The target was the addiction module HigA family antidote from Pseudomonadota, the antitoxin of a bacterial toxin–antitoxin pair. Its binding site was a largely helical surface, where hydrophobic side chains lay beside a cluster of acidic ones, bordered by a short loop and the N-terminal tail.

The target had this sequence: MTTPTNKLPPIHPGEFLREDMDELGLSARALAEAIDVPHNRIAAILRGERAITADTALRLARYFGTSAEVWMNLQQAYDLKKTELERGQEIRKAVKRNKDSFQSVVGR

The starting design, a minibinder of 94 residues, had this one: PSKVDEFVEAVLKETAEKENAWLDVLNSGDKKLAGLKKNLFKLAVFDAIYANGQSHADFQDAIRKVLKGAKGKSPETVRKDYEKALREAAEAAQ

Co-folded model of the target and the binder:
Amino acid sequence: MTTPTNKLPPIHPGEFLREDMDELGLSARALAEAIDVPHNRIAAILRGERAITADTALRLARYFGTSAEVWMNLQQAYDLKKTELERGQEIRKAVKRNKDSFQSVVGR
Amino acid sequence: PSKVDEFVEAVLKETAEKENAWLDVLNSGDKKLAGLKKNLFKLAVFDAIYANGQSHADFQDAIRKVLKGAKGKSPETVRKDYEKALREAAEAAQ
């Protein structure tokens, strides 16, 4: 990232999952059993080594009573911020705006 | 009202029910219930931010700080901290 305004590291969604588990006293093994996934999947997500996929998001949503979308959106935000910080300037140099594009409506 | 004002108002409105549910038990001594309500509120906030067109990435640290710092504060103080965190992060994201 070449802009001076975005200095914070990306937060893997596993950090938020770990916080939720810690608040409830829930171990990785207990969560994996509760949502019927391999223990190593949960452990890897908590270490920031594995993405939350749609399958996992649906299982977490059902278990915690949240939307599945929140987990997918946390993953999306991580992926985008990480890539922007690591490669954003390179991408902007390599890829030019389409001349027919309309004005951006997204805030950054 | 500014675009930041509109965003903050929308998120506050959309998260009010879960915010109230959490703050009702924040200092109750029932740590498991307070933790459950806090988790539901946190995730509802991220859903509301996304639904209103903003990236979670610009808000994650600010929201975590409000949640971490809430214990022992009055509900009124926490509501003000939450609104301030949303507003400051939204202004920085402009």

All structures and outcomes here were predicted by a model, and none was tested in the laboratory.

The binder used its second and third helices. From helix 2, L43 and F46 lay against a hydrophobic patch including the target's F16, V70 and L74, while K38 and K42 formed salt bridges with its acidic cluster. Helix 3 covered the target's I11 and F16 and paired R64 with its E15 and E19. Each variant was made from the best design so far and compared with it.

The first variant changed H to R at position 56 and D to E at position 61, both in helix 3, and ranked far lower. H56 had rested against the target's N73 and L74, and D61 against its L8. With the longer side chains, the binder could not be placed reliably. Crowding was one possible cause, but neither replacement could be blamed separately, and the starting design stayed.

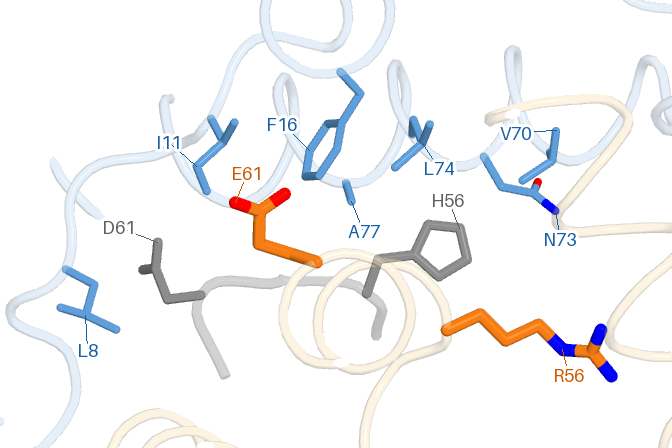
H to R at position 56 and D to E at position 61, laid onto the earlier pose, with old side chains gray, new ones orange and target residues, including L8, N73 and L74, blue. Throughout, dashed lines are the polar contacts of just the one model drawn; some don't hold up in repeat predictions, and the text doesn't count them.

Next came N to I at position 39 with K to R at position 68, a pair predicted to improve binding. In helix 2, N39 had touched the target's D20 and E23 and hydrogen-bonded to the D20 backbone. Isoleucine gave up that bond but extended the packing to the target's L24. In helix 3, R68 formed a salt bridge with the target's E19, where lysine had made no lasting contact, although the binder's K42 lost its own bridge to E19. Either replacement might have helped, and both were carried forward.

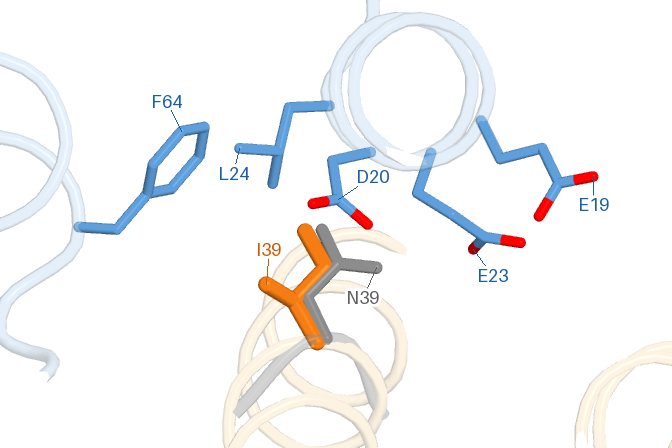
N to I at position 39, with the target's D20, E23 and L24.

Changing F to I at position 46 and S to H at position 55 was predicted to destabilize the complex greatly. The F46 ring had lain against the target's F16 and L74, whereas S55, in a binder loop, had only grazed the target's tail and A77. No dependable arrangement emerged for the variant, which was dropped. Losing the ring seemed the likelier cause, though it was not isolated.

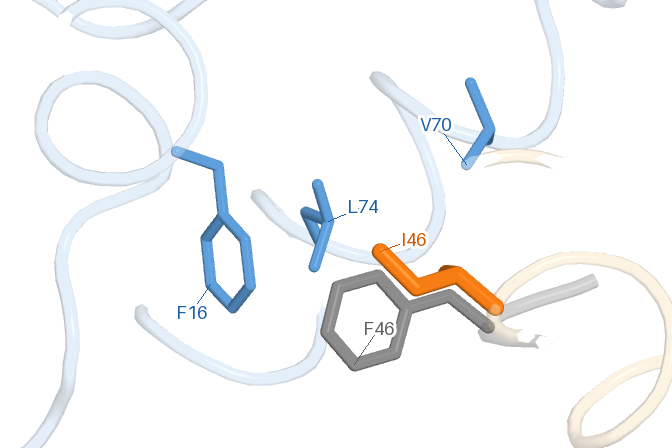
F to I at position 46, with the target's F16, V70 and L74.

A variant with I to V at position 39 and K to A at position 42 was predicted to bind more weakly. Valine touched the same target residues as isoleucine. Alanine, however, lost the lysine's salt bridge to the target's D20, along with its packing and backbone hydrogen bond at F16. That pointed to position 42 as the probable cause, and neither replacement was kept.

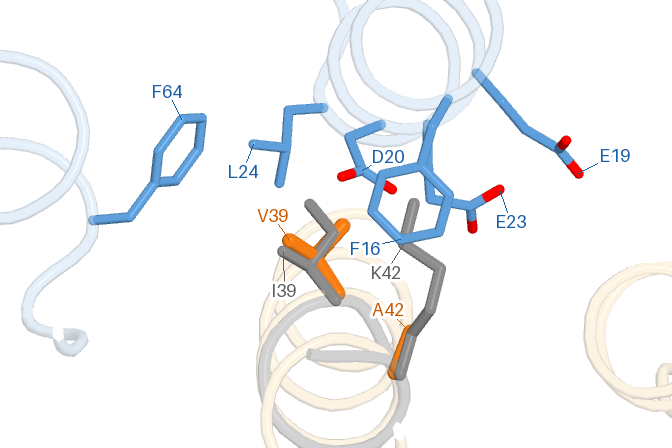
I to V at position 39 and K to A at position 42, with the target's F16, D20 and L24.

With D to P at position 58, the design ranked far lower. D58, early in helix 3, had hydrogen-bonded to T5 and N6 in the target's tail, and the proline variant had no trustworthy placement. Proline cannot make those side-chain bonds, and it also constrains the backbone, so it may have distorted this end of the helix.

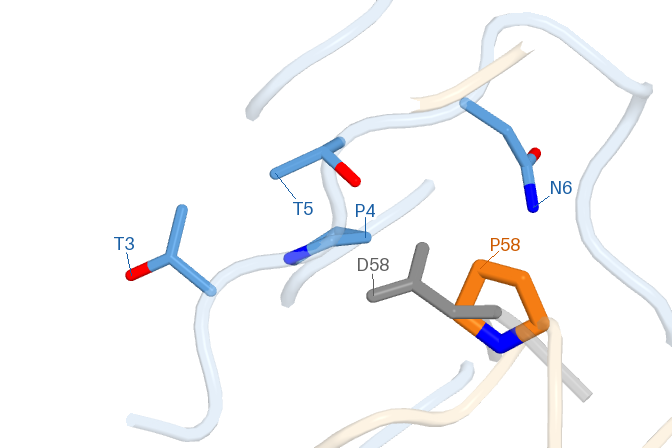
D to P at position 58, laid onto the earlier pose, beside the target's T5 and N6.

Exchanging R for K at position 64 left predicted binding about the same. Lysine kept the salt bridge to the target's E19 but lost the one to E15 and the packing against I11. Contacts elsewhere slipped too, so the interface did not explain the even result. Arginine stayed.

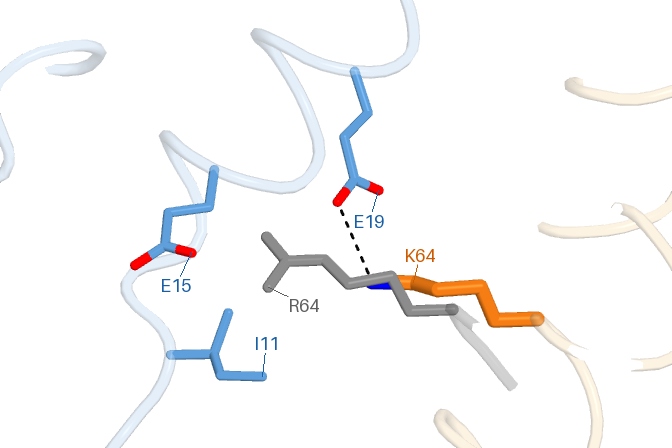
R to K at position 64, with the target's I11, E15 and E19.

The replacement of K to L at position 42 was predicted to impair binding severely. Lysine had offered a hydrocarbon stem to the target's F16 and a charged tip to its D20. Leucine offered hydrocarbon alone, and no convincing complex was found. As with alanine, the inference was that this spot beside the acidic cluster favored a long, positive side chain.

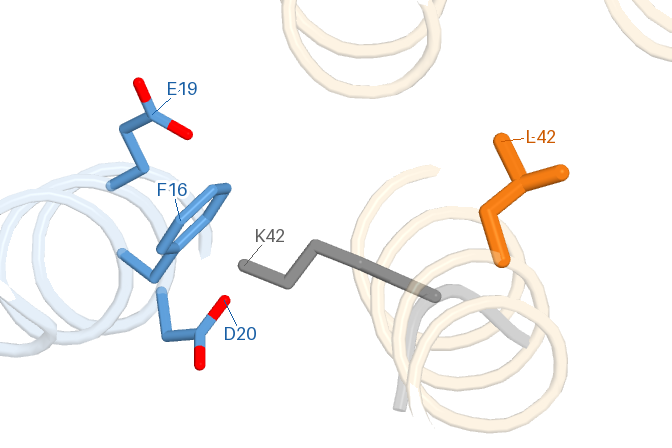
K to L at position 42, laid onto the earlier pose, with the target's F16, E19 and D20.

Further along helix 2, D to Y at position 47 gave a design predicted to bind far worse. Aspartate had hydrogen-bonded to the target's S67 and sat against V70. With tyrosine the binder's position became uncertain, perhaps because a large ring could not fit where a short polar group had been.

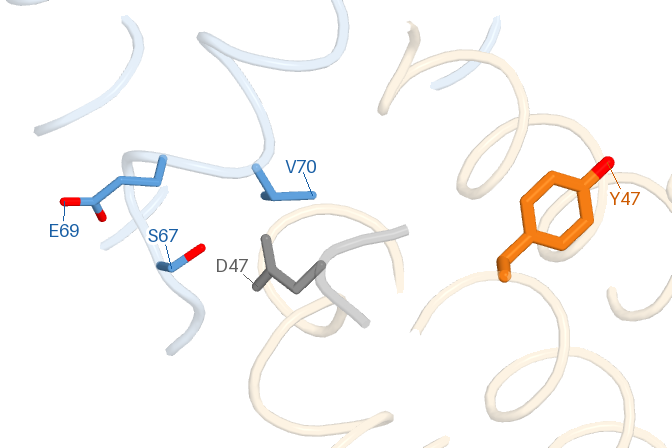
D to Y at position 47, laid onto the earlier pose, with the target's S67, E69 and V70.

The variant with L to Q at position 40 was predicted to bind more tightly. This helix 2 leucine had merely brushed the target's F64, G65 and T66, whereas glutamine made a hydrogen bond to the F64 backbone. An amide plausibly suited the exposed backbone where a target helix gave way to a loop. The binder's D58 lost its bond to the target's N6 backbone, but this became the best design so far.

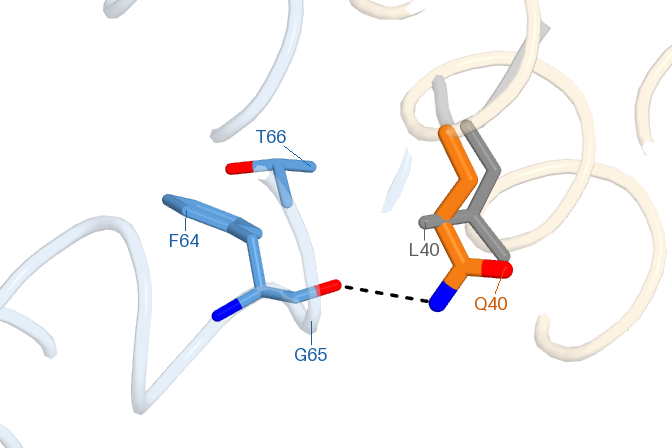
L to Q at position 40, with the target's F64, G65 and T66.

Combining I to Y at position 39 with F to S at position 46 ranked far lower. I39 had by then nestled against the target's D20, L24 and F64, and F46 against its F16 and L74. The variant could not be positioned with confidence. Tyrosine may have been too bulky, or serine too small and polar to cover the hydrophobic patch.

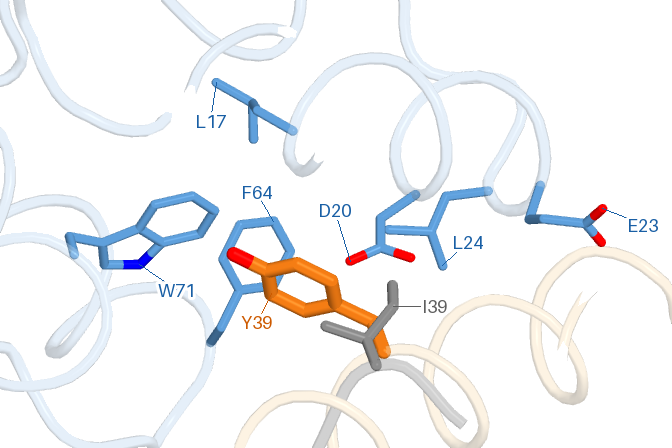
I to Y at position 39, with the target's D20, L24 and F64.

Going from Q to I at position 40 was predicted to impair binding. Isoleucine only skimmed the target's F64 and T66, and its side chain could not hydrogen-bond to the F64 backbone. That supported the idea that glutamine's polar tip mattered.

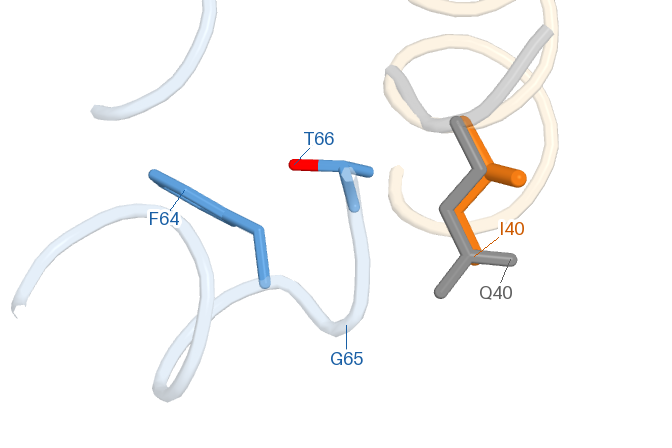
Q to I at position 40, with the target's F64, G65 and T66.

Together, I to T at position 39 and L to I at position 43 were predicted to destabilize the complex markedly. Threonine still touched the target's D20 but no longer its L24 or F64. Isoleucine at 43 kept the target's T66 and V70 but lost W71, and the binder's F46 came away from L74. Thinner hydrophobic packing along helix 2 probably accounted for the fall, though each replacement's share was unknown.

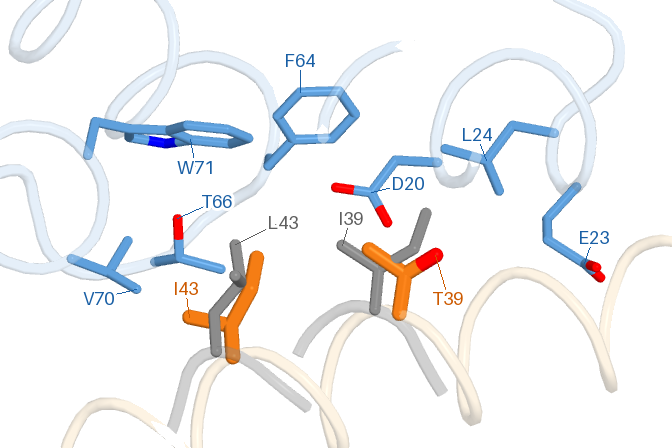
L to I at position 43 and I to T at position 39, with the target's L24, F64, V70 and W71.

A design carrying Q to V at position 40 ranked lower. Valine leaned on the target's T66, and the binder's S55 and D58 gained contacts with the target's tail. These apparently did not make up for the missing hydrogen bond to the F64 backbone, so glutamine remained.

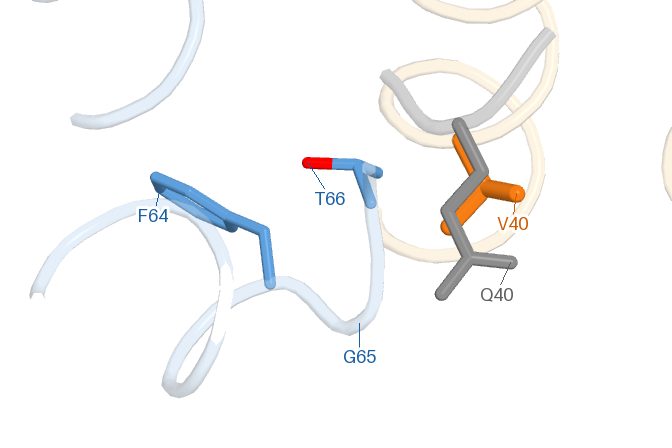
Q to V at position 40, with the target's F64, G65 and T66.

With R to Y at position 64, the ranking hardly moved. Arginine's salt bridges to the target's E15 and E19 disappeared, and the ring lay against F16 and E19. Elsewhere, the binder's Y50 gained a hydrogen bond to the target's N73 backbone, while other packing came and went. Gains may have balanced losses, and arginine was retained.

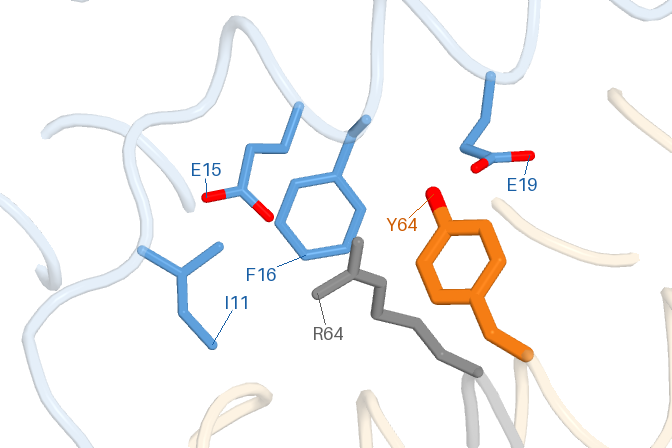
R to Y at position 64, with the target's E15, F16 and E19.

The pairing of I to K at position 39 and A to D at position 57 was predicted to bind far more weakly. Isoleucine had covered the target's L24 and F64, while alanine, in helix 3, had lain just within reach of its N6, A77 and K81. No reliable complex was obtained. A charge against hydrophobic residues could have been costly, but the aspartate could not be ruled out.

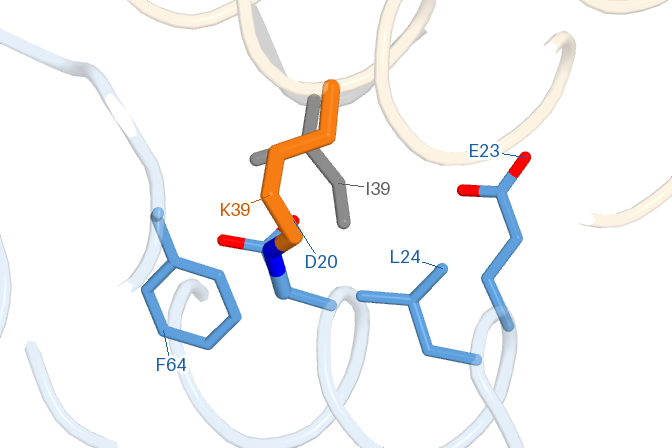
I to K at position 39, with the target's D20, E23, L24 and F64.

In helix 3, Q to E at position 60 was predicted to stabilize the complex. Glutamate, similar in shape but negatively charged, touched the target's I11 and F16 just as glutamine had. Among other shifts, the binder's A57 backbone gained a hydrogen bond to the target's N6, and its H56 met F16 as K42 lost that packing. The contacts gave no clear reason why the charge should help. This became the best design so far.

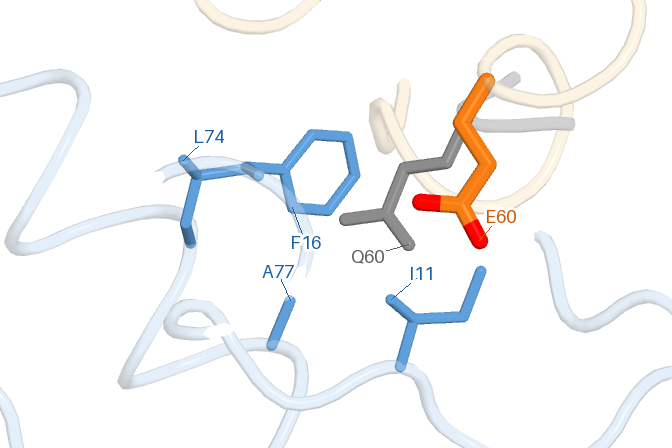
Q to E at position 60, with the target's I11, F16 and L74.

Changing D to Q at position 58 made little difference to predicted binding. Aspartate had touched the target's P4 and T5 and bonded to the N6 backbone, while glutamine found no stable partner. The tail contacts therefore looked dispensable, suggesting that proline's earlier cost came from its backbone constraints. Aspartate was left in place.

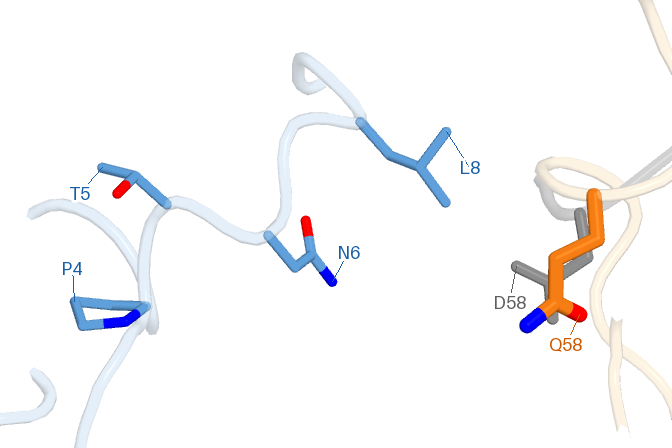
D to Q at position 58, with the target's P4, T5 and N6.

The variant with H to I at position 56 was predicted to bind better. Histidine had lain against the target's F16 and L74, and isoleucine settled against N73 instead. Meanwhile the binder's Q40, K42 and D61 picked up packing with the target's T66, F16 and L8, respectively. A compact hydrophobic side chain may have let both helices seat more closely, and it was carried forward.

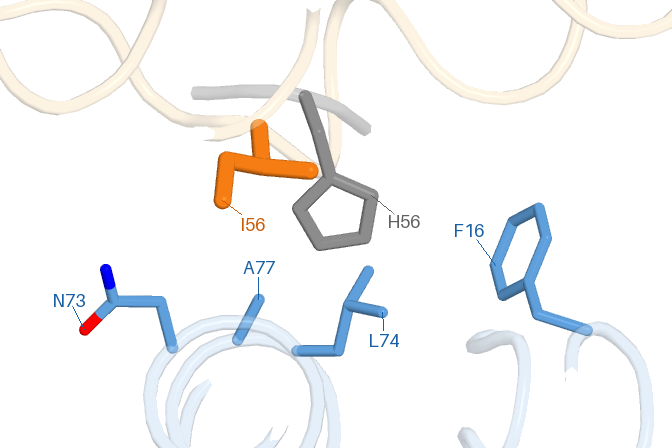
H to I at position 56, with the target's F16, N73 and L74.

With L to G at position 43 and S to N at position 55, the design ranked higher. Leucine had contacted the target's T66, V70 and W71, yet glycine scarcely reached V70. In the binder's loop, asparagine grazed the target's A77, where serine had held no steady contact. The gains lay elsewhere: the binder's F46 now reached the target's V70, and I56 reached L74 and A77, although Q40 left T66. Removing bulk may have let these neighbors approach, despite glycine's usual cost in a helix. Neither replacement was made alone, and both were kept.

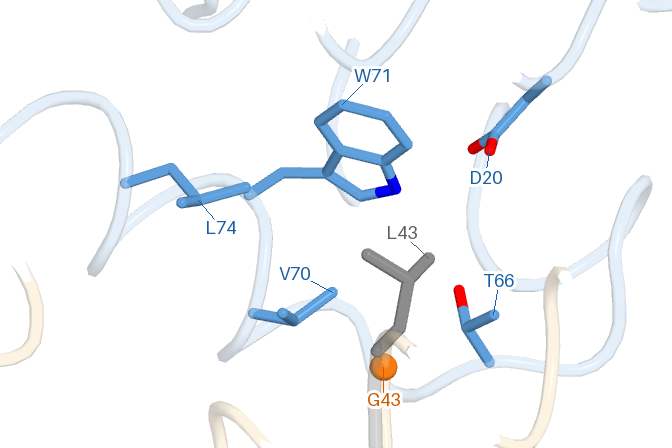
L to G at position 43, with the target's T66, V70 and W71.

That variant was the best overall, ranking far higher than the start, with a confidently predicted interface. It carried I39, Q40, G43, N55, I56, E60 and R68 as its replacements.

Its sequence was: PSKVDEFVEAVLKETAEKENAWLDVLNSGDKKLAGLKKIQFKGAVFDAIYANGQNIADFEDAIRKVLRGAKGKSPETVRKDYEKALREAAEAAQ

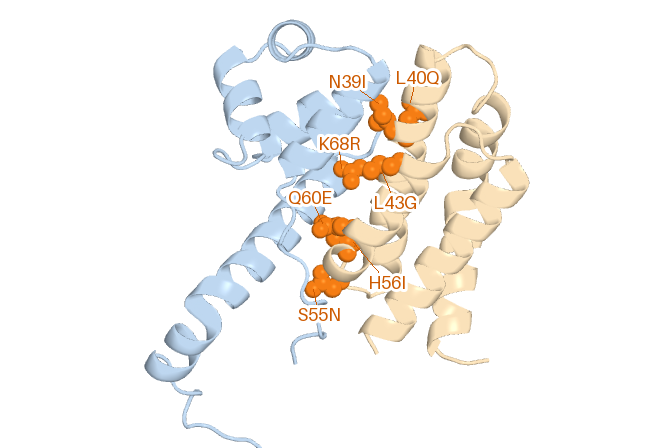
The whole final complex, with the target pale blue, the binder pale orange and side chains that differ from the start as orange spheres.

What, then, did this target want from a binder? The predictions favored a hydrophobic center, with an aromatic ring at binder position 46 over the target's F16, V70 and L74. They favored compact hydrophobic side chains on either side, at 39 against the target's L24 and F64 and at 56 against its L74 and A77. The evidence for 39 and 46, however, came only from paired replacements.

Around that center, they favored lysine at 42 facing the target's E19 and D20, accompanied along the acidic cluster by the binder's K38, R64 and R68. They also favored glutamine at 40 for the target's F64 backbone, aspartate at 47 for its S67, and glutamate at 60, for reasons left unclear. Position 64 tolerated lysine or tyrosine, 58 tolerated glutamine, and 43 needed no side chain, at least alongside N55.

The predictions argued against removing the lysine at 42, and against aliphatic side chains at 40, a bulky ring at 47 or proline at 58. More tentatively, they disfavored losing the ring at 46, or putting a polar, charged or oversized side chain at 39.